The surface that the binder covered was a long, mostly helical face of an LXG domain-containing protein from Eubacteriales, lined with tyrosines and other hydrophobic side chains. The binder, an 83-residue minibinder, lay along it mainly through its first two helices. All the structures, and every change in binding, came from computation and not from measurement.

The target sequence: MAESSLKIDDDYCKEVAEYFSKQGGYLDEYVKQYITILQGIKKDAIKGGDVAKALDAYIQYAKKLENQIGNISANAQQQAKNFIKAVDDADQYLF

The starting design: MSSIFDILKIFQLLPQALPIVIEKLERLKKKAIESGDDEEIGKIILKIPKKLFDLLDWVIKNWDKITVEDMEKKVDELLKDIQ

A model of the two together, with the target as the first chain:
Amino acid sequence: MAESSLKIDDDYCKEVAEYFSKQGGYLDEYVKQYITILQGIKKDAIKGGDVAKALDAYIQYAKKLENQIGNISANAQQQAKNFIKAVDDADQYLF
Amino acid sequence: MSSIFDILKIFQLLPQALPIVIEKLERLKKKAIESGDDEEIGKIILKIPKKLFDLLDWVIKNWDKITVEDMEKKVDELLKDIQ
């Protein structure tokens, strides 16, 4: 009887996955905007010296980090799914 | 159970903080253009990329150990540093 109140179904897993996918998309979009602003600063404001060299390095690093956004989102989704499965498995053992 | 809520909350904090960081960076860009090659503004601008990427790297490396409190502290530090 109480089993169904503790059970996690496919729809809940889909909602969690969609949430993390959506949040990962926002993060990627914001990192892209951030890179564009840095490129604009380099182009229009700070063109030389040690600051400009550092901006170049950070733009390249930001592009590499943007490639990691999918990994962050996927890791979060997988850990949420693992937690859900661990709760379900433990509940099954106790009953 | 608090673990799944913590995961959801932790991951939500980054997309919520980034618009604030972006807005500040845009204002600093405007000030830098108006002031010309202002080295002091440039140093402040450089802190933002470093702090943001250090935070993201920390999240990747420590994902299984992060608490909501840890994440909130890190986000607050980032926002405080950009003034």
């Amino acid at each position: 009887m109480a089993e169904s109140s503790l059970k996690i179904d496919d729809d809940y897993c889909k909602e969690v996955a969609e949430y993390f996918s959506k949040q990962g998309g926002y993060l990627d979009e914001y990192v892209k905007q951030y890179i564009t602003i840095l490129q604009g600063i380099k182009k229009d404001a700070i063109k030389g010296g040690d600051v400009a060299k550092a901006l170049d390095a950070y733009i390249q690093y930001a592009k590499k980090l943007e490639n990691q956004i999918g990994n962050i989102s996927a890791n979060a989704q997988q850990q949420a799914k693992n937690f859900i499965k661990a709760v379900d498995d433990a509940d099954q053992y106790l009953f | 159970m608090s673990s799944i809520f913590d995961i959801l909350k932790i991951f939500q904090l980054l997309p919520q903080a980034l618009p604030i960081v972006i807005e500040k960076l845009e204002r600093l860009k405007k000030k830098a253009i108006e002031s010309g090659d202002d080295e002091e503004i440039g140093k402040i601008i450089l802190k933002i990329p470093k702090k943001l990427f250090d935070l993201l790297d920390w999240v990747i490396k420590n994902w299984d150990k992060i608490t909501v409190e840890d994440m909130e502290k890190k986000v607050d530090e980032l926002l405080k540093d950009i003034q």

At the outset, the binder's first helix ran from the target's F20 and F83, past Y30 and Y34, to D44. Its second helix returned across the target's Y58, L65 and I72. Each round altered the working design, meaning the best so far, and was judged against it.

## Round 1: I22L

The substitution I22L, in the binder's first helix, was predicted to leave binding about the same. Isoleucine had rested against the target's Y30 and Y34. Leucine kept both, reached Q33 and made a backbone hydrogen bond to Y34, while a few contacts elsewhere slipped away. The two equally sized side chains seemed interchangeable, and isoleucine stayed.

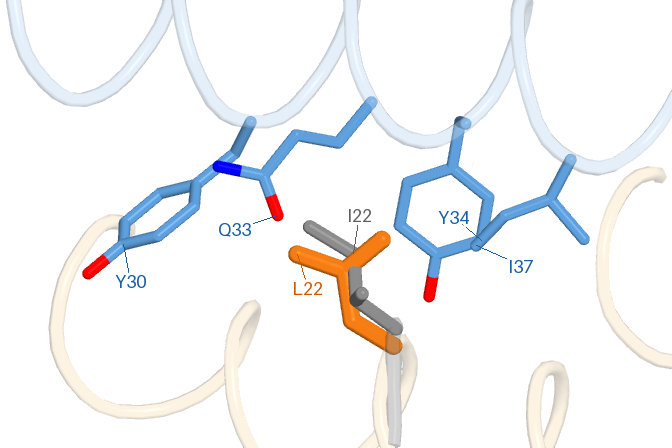
I22L beside the target's Y30, Q33, Y34 and I37, with the old side chain in gray, the new one in orange and target residues in blue. Each close-up shows one of several predicted models, with close polar atoms joined by dashes; some don't hold up in repeat predictions, and the text doesn't count them.

## Round 2: I4V

With I4V, near the start of the first helix, predicted affinity hardly moved. Valine is a carbon shorter than isoleucine, yet it still met the target's A80 and F83. The smaller hydrophobic group apparently sufficed, but with no gain it was not kept.

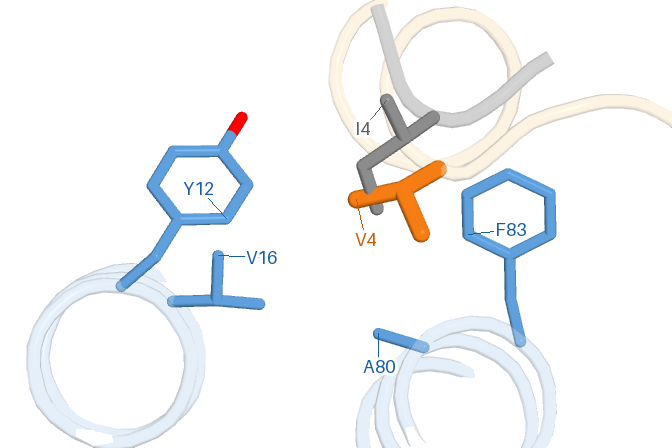
I4V with the target's Y12, V16, A80 and F83.

## Round 3: I7M

One helical turn along, I7M was predicted to be harmless. Both side chains touched the target's F20, and the flexible methionine exchanged Q79 for A76. This looked like an even trade, and the working design was unchanged.

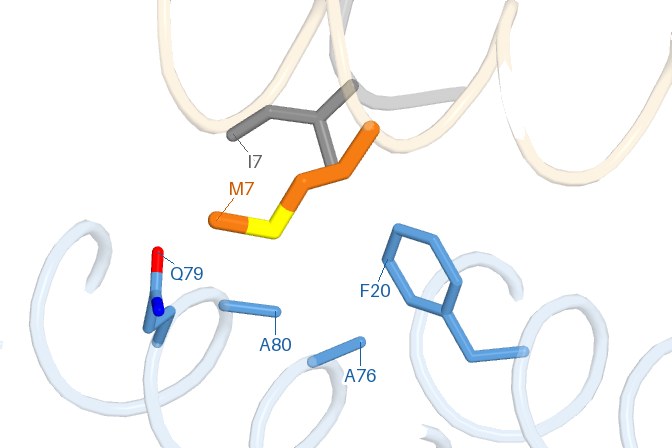
I7M among the target's F20, A76, Q79 and A80.

## Round 4: P49A

P49A, in the second helix, was predicted to boost binding greatly. Proline had sat against the target's Y34, L38 and Y58. Alanine gave up that packing and made a backbone hydrogen bond to Y34. Along the first helix, the binder's I4, P15 and K29 gained the target's F20, Y30 and D44 respectively, although some other contacts were lost.

Proline lacks the amide hydrogen that a helix uses to bond with its preceding turn, whereas alanine is compact and favors helices. A more regular helix, seated more comfortably against the target's Y34, was therefore a plausible explanation. A49 entered the working design.

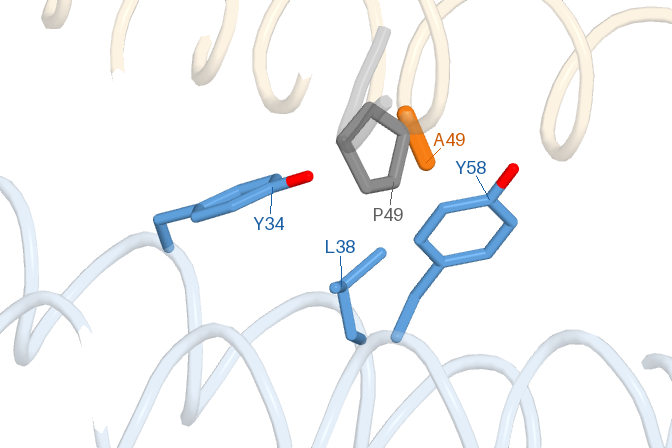
P49A facing the target's Y34, L38 and Y58.

## Round 5: I4W, I45W and L46Y

Together, I4W in the first helix and I45W and L46Y in the second ranked far worse. The binder's I4 had contacted the target's F20, A80 and F83, its I45 had met I41, and its L46 had met A54 and Y58. With the aromatic replacements, the binder could not be placed reliably, so there were no new contacts to read. The rings may have been too bulky, but no single one could be blamed. The set was discarded.

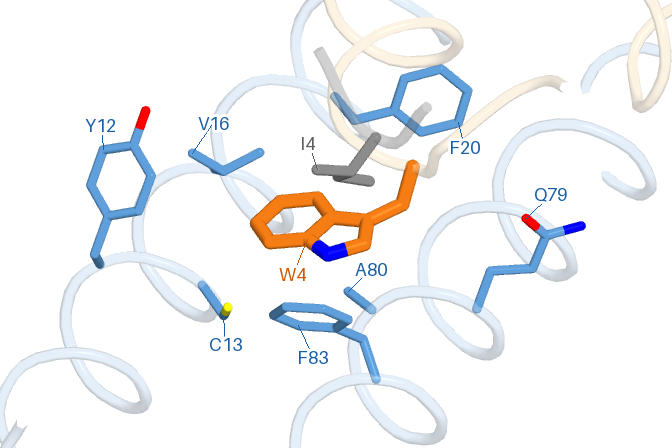
I4W with the target's Y12, C13, V16, F20, Q79, A80 and F83.

## Round 6: L52R

Predicted affinity fell with L52R, in the second helix. Arginine touched the target's Y34, as leucine had, but contacts shifted along the first helix, where the binder's L18 and I22 both lost the target's Y30. A long, charged side chain probably suited the hydrophobic surroundings of Y34 poorly. Leucine was retained.

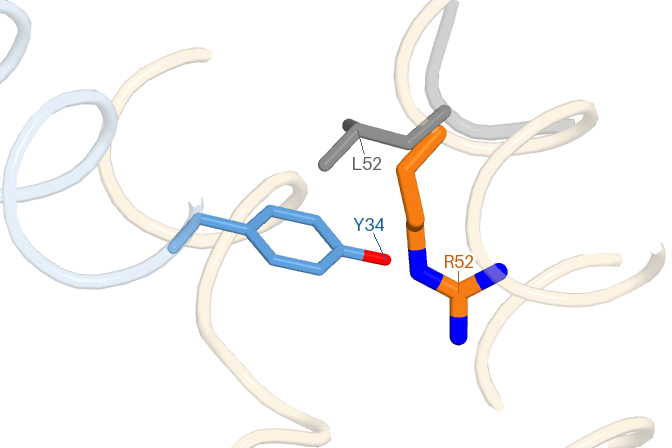
L52R next to the target's Y34.

## Round 7: P19I, D38E and I60A

The combination of P19I, D38E and I60A ranked level with the working design. In the first helix, isoleucine took over proline's contact with the target's Y30. In the loop, glutamate reached the target's A45 and I46, which the shorter aspartate had only grazed. In the second helix, alanine surrendered most of isoleucine's packing against the target's L65, Q68 and I72. Gains and losses may have cancelled, or each may have mattered little. None was carried forward.

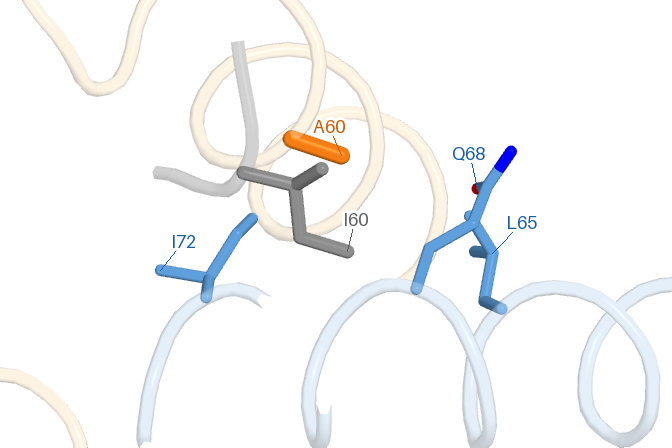
I60A opposite the target's L65, Q68 and I72.

## Round 8: A49G

A49G, in the second helix, was predicted to diminish binding sharply. Alanine's backbone hydrogen bond to the target's Y34 disappeared, and glycine only brushed Y34 and Y58. Contacts with the target's Q33, I37 and D44 also went missing along the first helix. Glycine has no methyl group and makes a backbone floppier. Since both it and proline fared much worse than alanine, the position appeared to need a good helix former, and A49 stayed.

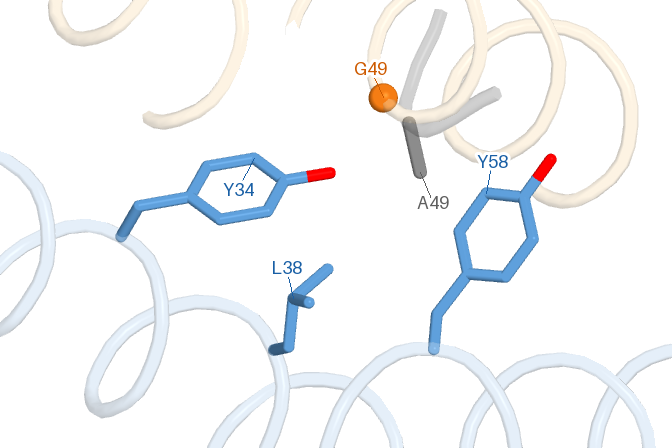
A49G with the target's Y34, L38 and Y58.

## Round 9: I22L, I33K and D38I

Little changed in predicted binding with I22L, I33K and D38I. In the first helix, L22 kept the target's Y30 and Y34 and exchanged Q33 for I37. K33 largely withdrew from the target's D44 and A45, which isoleucine had contacted, so placing a positive charge near D44 yielded no salt bridge. In the loop, I38 made a hydrophobic contact with the target's I46, which aspartate had scarcely reached. The working design stood.

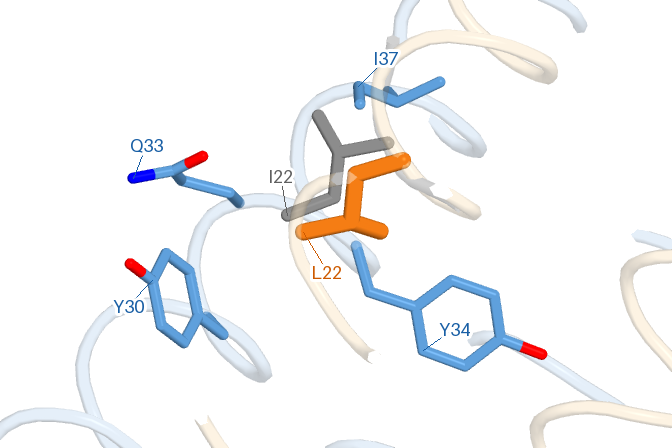
I22L alongside the target's Y30, Q33, Y34 and I37.

## Round 10: F53Y and W63F

The pair F53Y, in the second helix, and W63F, in the loop after it, was predicted to be helpful. Tyrosine kept phenylalanine's contacts with the target's Y58 and Y61 and added L65. Tryptophan had spread over the target's I72, N75, A76 and Q79, whereas the smaller F63 touched only I72.

Nearer the center, the binder's A49 gained the target's L38, and its L56 gained Y34. The new rings may have let the second helix settle more closely, though their contributions could not be separated. Both joined the working design.

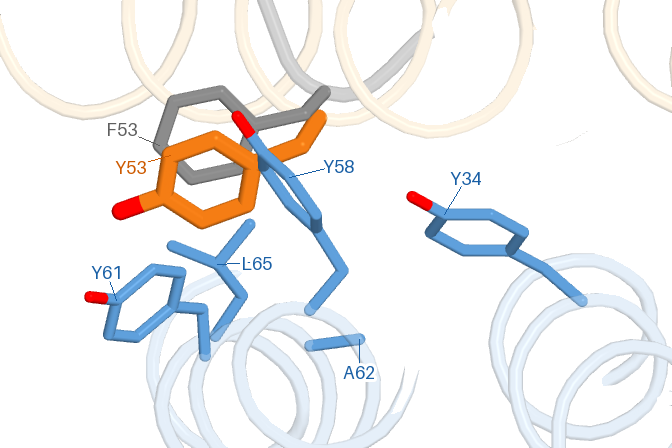
F53Y among the target's Y34, Y58, Y61, A62 and L65.

## Round 11: I4M

I4M, early in the first helix, made no real difference to predicted affinity. Methionine preserved isoleucine's contacts with the target's F20, A80 and F83 and extended to Q79. As with valine, another modestly sized hydrophobic residue seemed to serve equally well, and I4 remained.

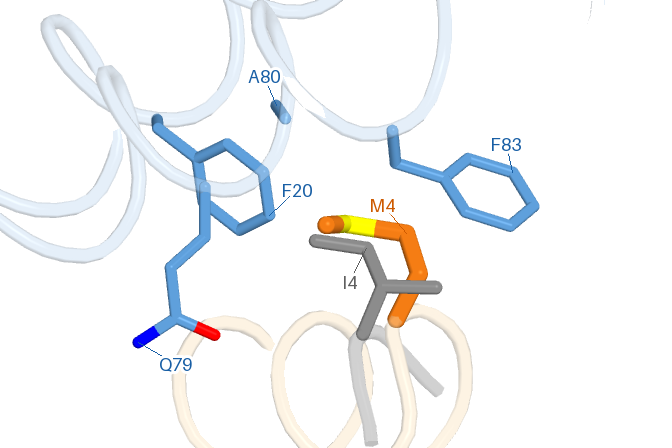
I4M with the target's F20, Q79, A80 and F83.

## Round 12: K43Q and L46M

K43Q and L46M, both in the second helix, were predicted to be harmless. Lysine and glutamine alike only skimmed the target's V51, so the charge there probably counted for little. Methionine held leucine's contacts with the target's V51 and A54 and lost L55, still offering a nonpolar side chain to a nonpolar patch. Neither was adopted.

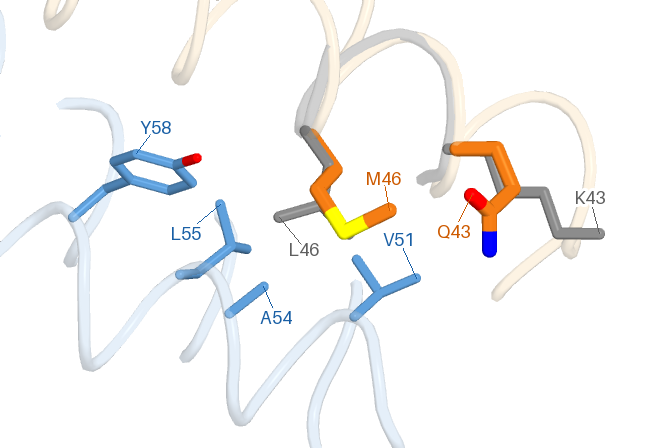
L46M and K43Q near the target's V51, A54, L55 and Y58.

## Round 13: I4V, I22V and L56F

A design carrying I4V, I22V and L56F ranked worse. In the first helix, the shorter V4 lost the target's F20, and V22 lost Y30. In the second, F56 kept the target's L65 but left Y34 for L27 and Y61. The backbone hydrogen bond from the binder's A49 to Y34 also vanished.

I4V alone had been neutral in an earlier design, which cast suspicion on the other two. Thinner packing at 22 or crowding at 56 could each have disturbed the fit around the target's Y34. All three were dropped.

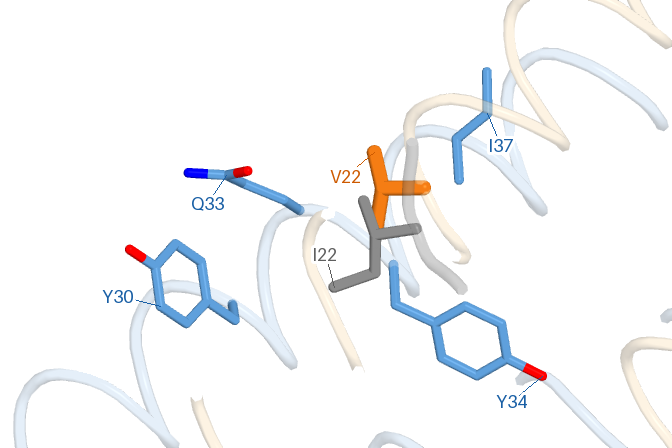
I22V beside the target's Y30, Q33, Y34 and I37.

## Round 14: E26K

Reversing a charge in the first helix with E26K left predicted binding essentially unchanged. Glutamate and lysine both lay against the target's I37, presumably through the hydrocarbon stems that they share. The sign of the charge seemed unimportant, and E26 stayed.

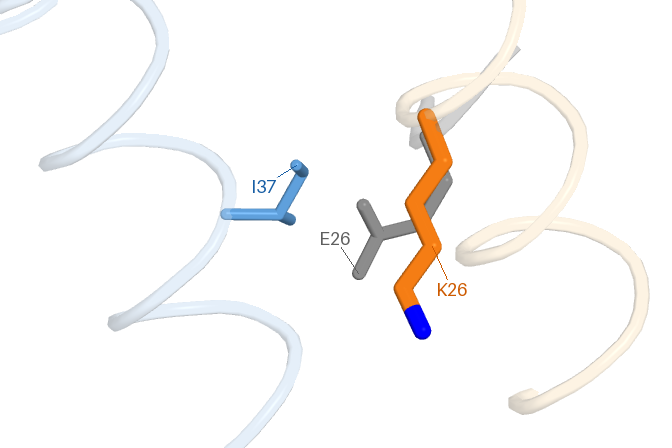
E26K against the target's I37.

## Round 15: I4M and Y53N

I4M and Y53N together ranked on a par with the working design. In the first helix, methionine traded the target's F83 for Q79. In the second, tyrosine had leaned on the target's Y58, Y61 and L65. Asparagine touched Y61, A62 and L65, and hydrogen bonded to Y34 and to the backbone of Y58. Those bonds brought no clear net benefit, and the pair was set aside.

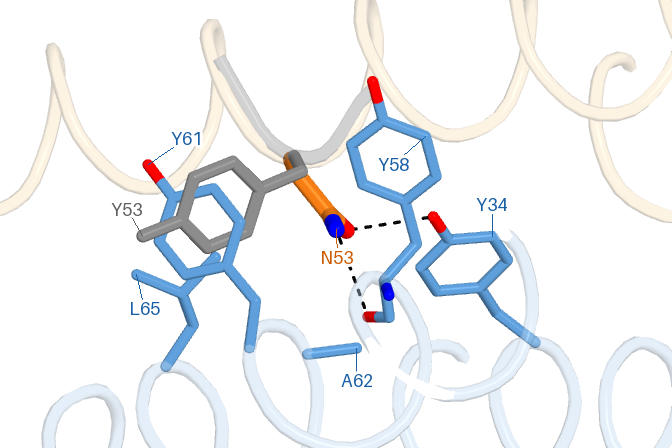
Y53N with the target's Y34, Y58, Y61, A62 and L65.

## Round 16: Y53N

On its own, Y53N was predicted to be neutral. This second-helix asparagine again replaced the ring's packing with hydrogen bonds to the target's Y34 and the Y58 backbone. The binder's D57 gained a hydrogen bond to the target's Y61, while its L56 lost Y34 and L65. Polar groups must shed water to pair up, so the new bonds may only have repaid that cost and the lost packing. The working design kept Y53.

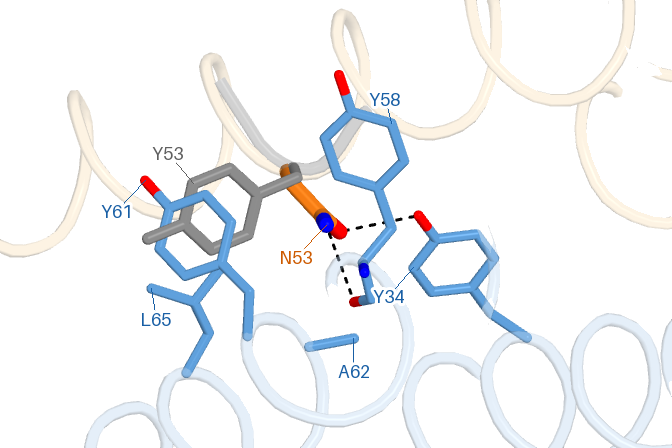
Y53N surrounded by the target's Y34, Y58, Y61, A62 and L65.

## Round 17: A49I and L52R

Predicted affinity fell steeply with A49I and L52R, both in the second helix. Alanine had hydrogen bonded through its backbone to the target's Y34 and touched L38, while leucine had also rested on Y34. Afterward, no dependable arrangement of the complex emerged. L52R alone had been harmful in an earlier design, and the larger drop here suggested that a branched isoleucine also crowded position 49, though it was never tried alone. Both were rejected.

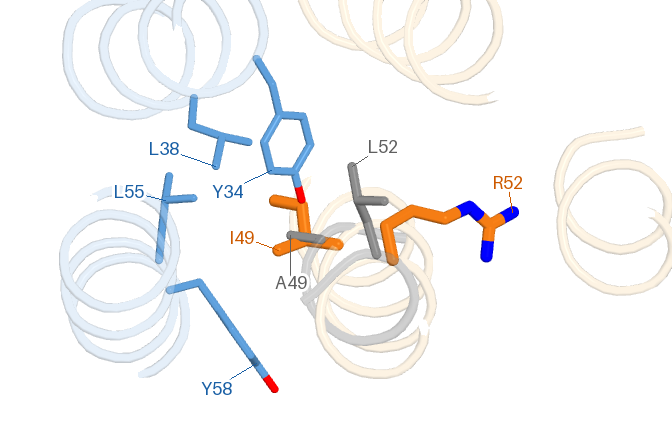
A49I and L52R with the target's Y34, L38, L55 and Y58.

## Round 18: Q12E, P15N and Y53N

Q12E, P15N and Y53N were together predicted to boost binding. In the first helix, Q12 and P15 had made only glancing contact with the target. E12 now hydrogen bonded to the target's Y19 and lay against Y19 and Q23. N15 nestled against the target's Y26, L27 and Y30, and hydrogen bonded to Q23 and to the backbone at Q23 and L27. In the second helix, N53 repeated its bonds to the target's Y34 and Y58.

Since Y53N alone had been neutral, the gain probably involved the first helix. Glutamate is a good hydrogen bond acceptor for a tyrosine hydroxyl, and removing proline may have relaxed the helix, but neither substitution was isolated. All three entered the working design.

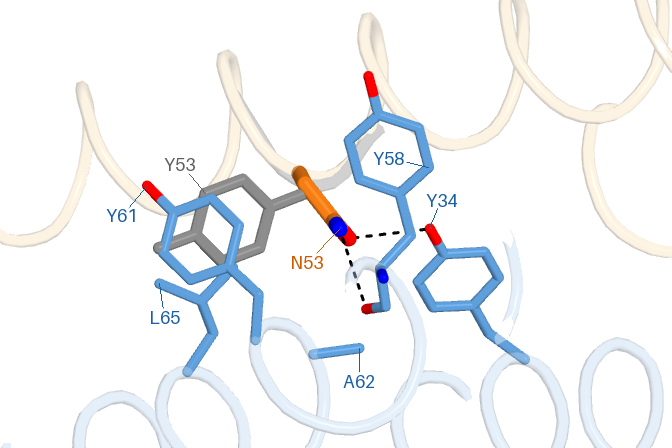
Y53N amid the target's Y34, Y58, Y61, A62 and L65.

## Round 19: N15V

N15V, in the first helix, was predicted to be harmless. Valine kept the packing against the target's Y26, L27 and Y30 but lost all of asparagine's hydrogen bonds. Those bonds therefore looked dispensable, or replaceable by a hydrophobic side chain. The previous gain may have owed more to E12, or simply to the removal of proline. N15 was retained.

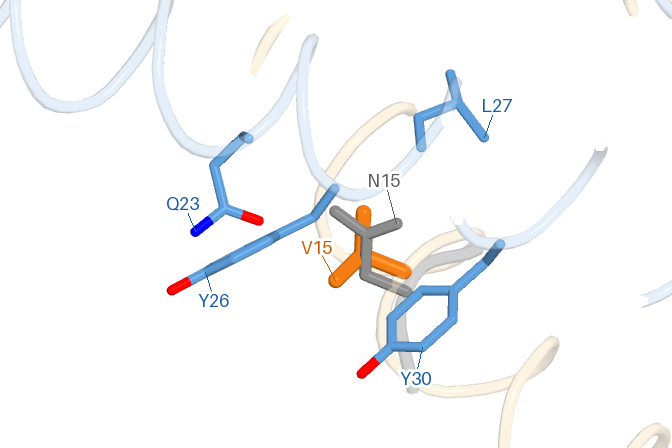
N15V with the target's Q23, Y26, L27 and Y30.

## What this target wanted from a binder

The best design overall came from round 18 and differed from the start by Q12E, P15N, P49A, F53N and W63F. It ranked far better than the starting design, and its interface was predicted with confidence.

Its sequence: MSSIFDILKIFELLNQALPIVIEKLERLKKKAIESGDDEEIGKIILKIAKKLNDLLDWVIKNFDKITVEDMEKKVDELLKDIQ

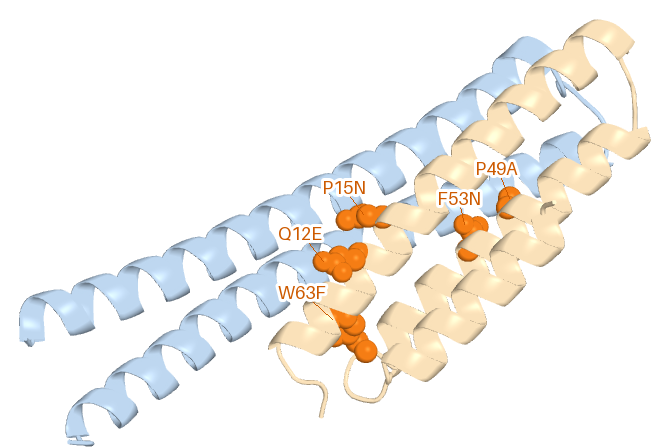
The whole final complex, with the target in pale blue, the binder in pale orange and the side chains that differ from the start as orange spheres.

The predictions favored a close fit around the target's Y34, which was met by the binder's I22, L25, A49, L52 and N53. The clearest preference was for a small helix former at 49, where alanine far outranked proline and glycine. Position 52 preferred leucine to arginine, 22 accepted isoleucine or leucine, and 53 accepted either tyrosine or a hydrogen-bonding asparagine.

Farther out, the binder's I4, I7, L8 and F11 covered the region around the target's F20, and its I45 and L46 covered the patch from I41 to Y58. Medium-sized hydrophobic residues were largely interchangeable at 4, 7 and 46, while L8 and F11 were never varied. The favored combinations also included glutamate at 12 facing the target's Y19, asparagine or valine at 15, and phenylalanine at 63 against the target's I72. Charge seemed to matter little at binder positions 26 and 43.

The predictions argued against proline or glycine at 49 and arginine at 52. With less certainty about the individual substitutions, they also disfavored isoleucine at 49, large aromatics at 4, 45 and 46 together, and valine at 22 combined with phenylalanine at 56. Extra contacts and hydrogen bonds often left predicted affinity unchanged, and the largest gain came from a small residue that seemed to let the helix sit well against the target.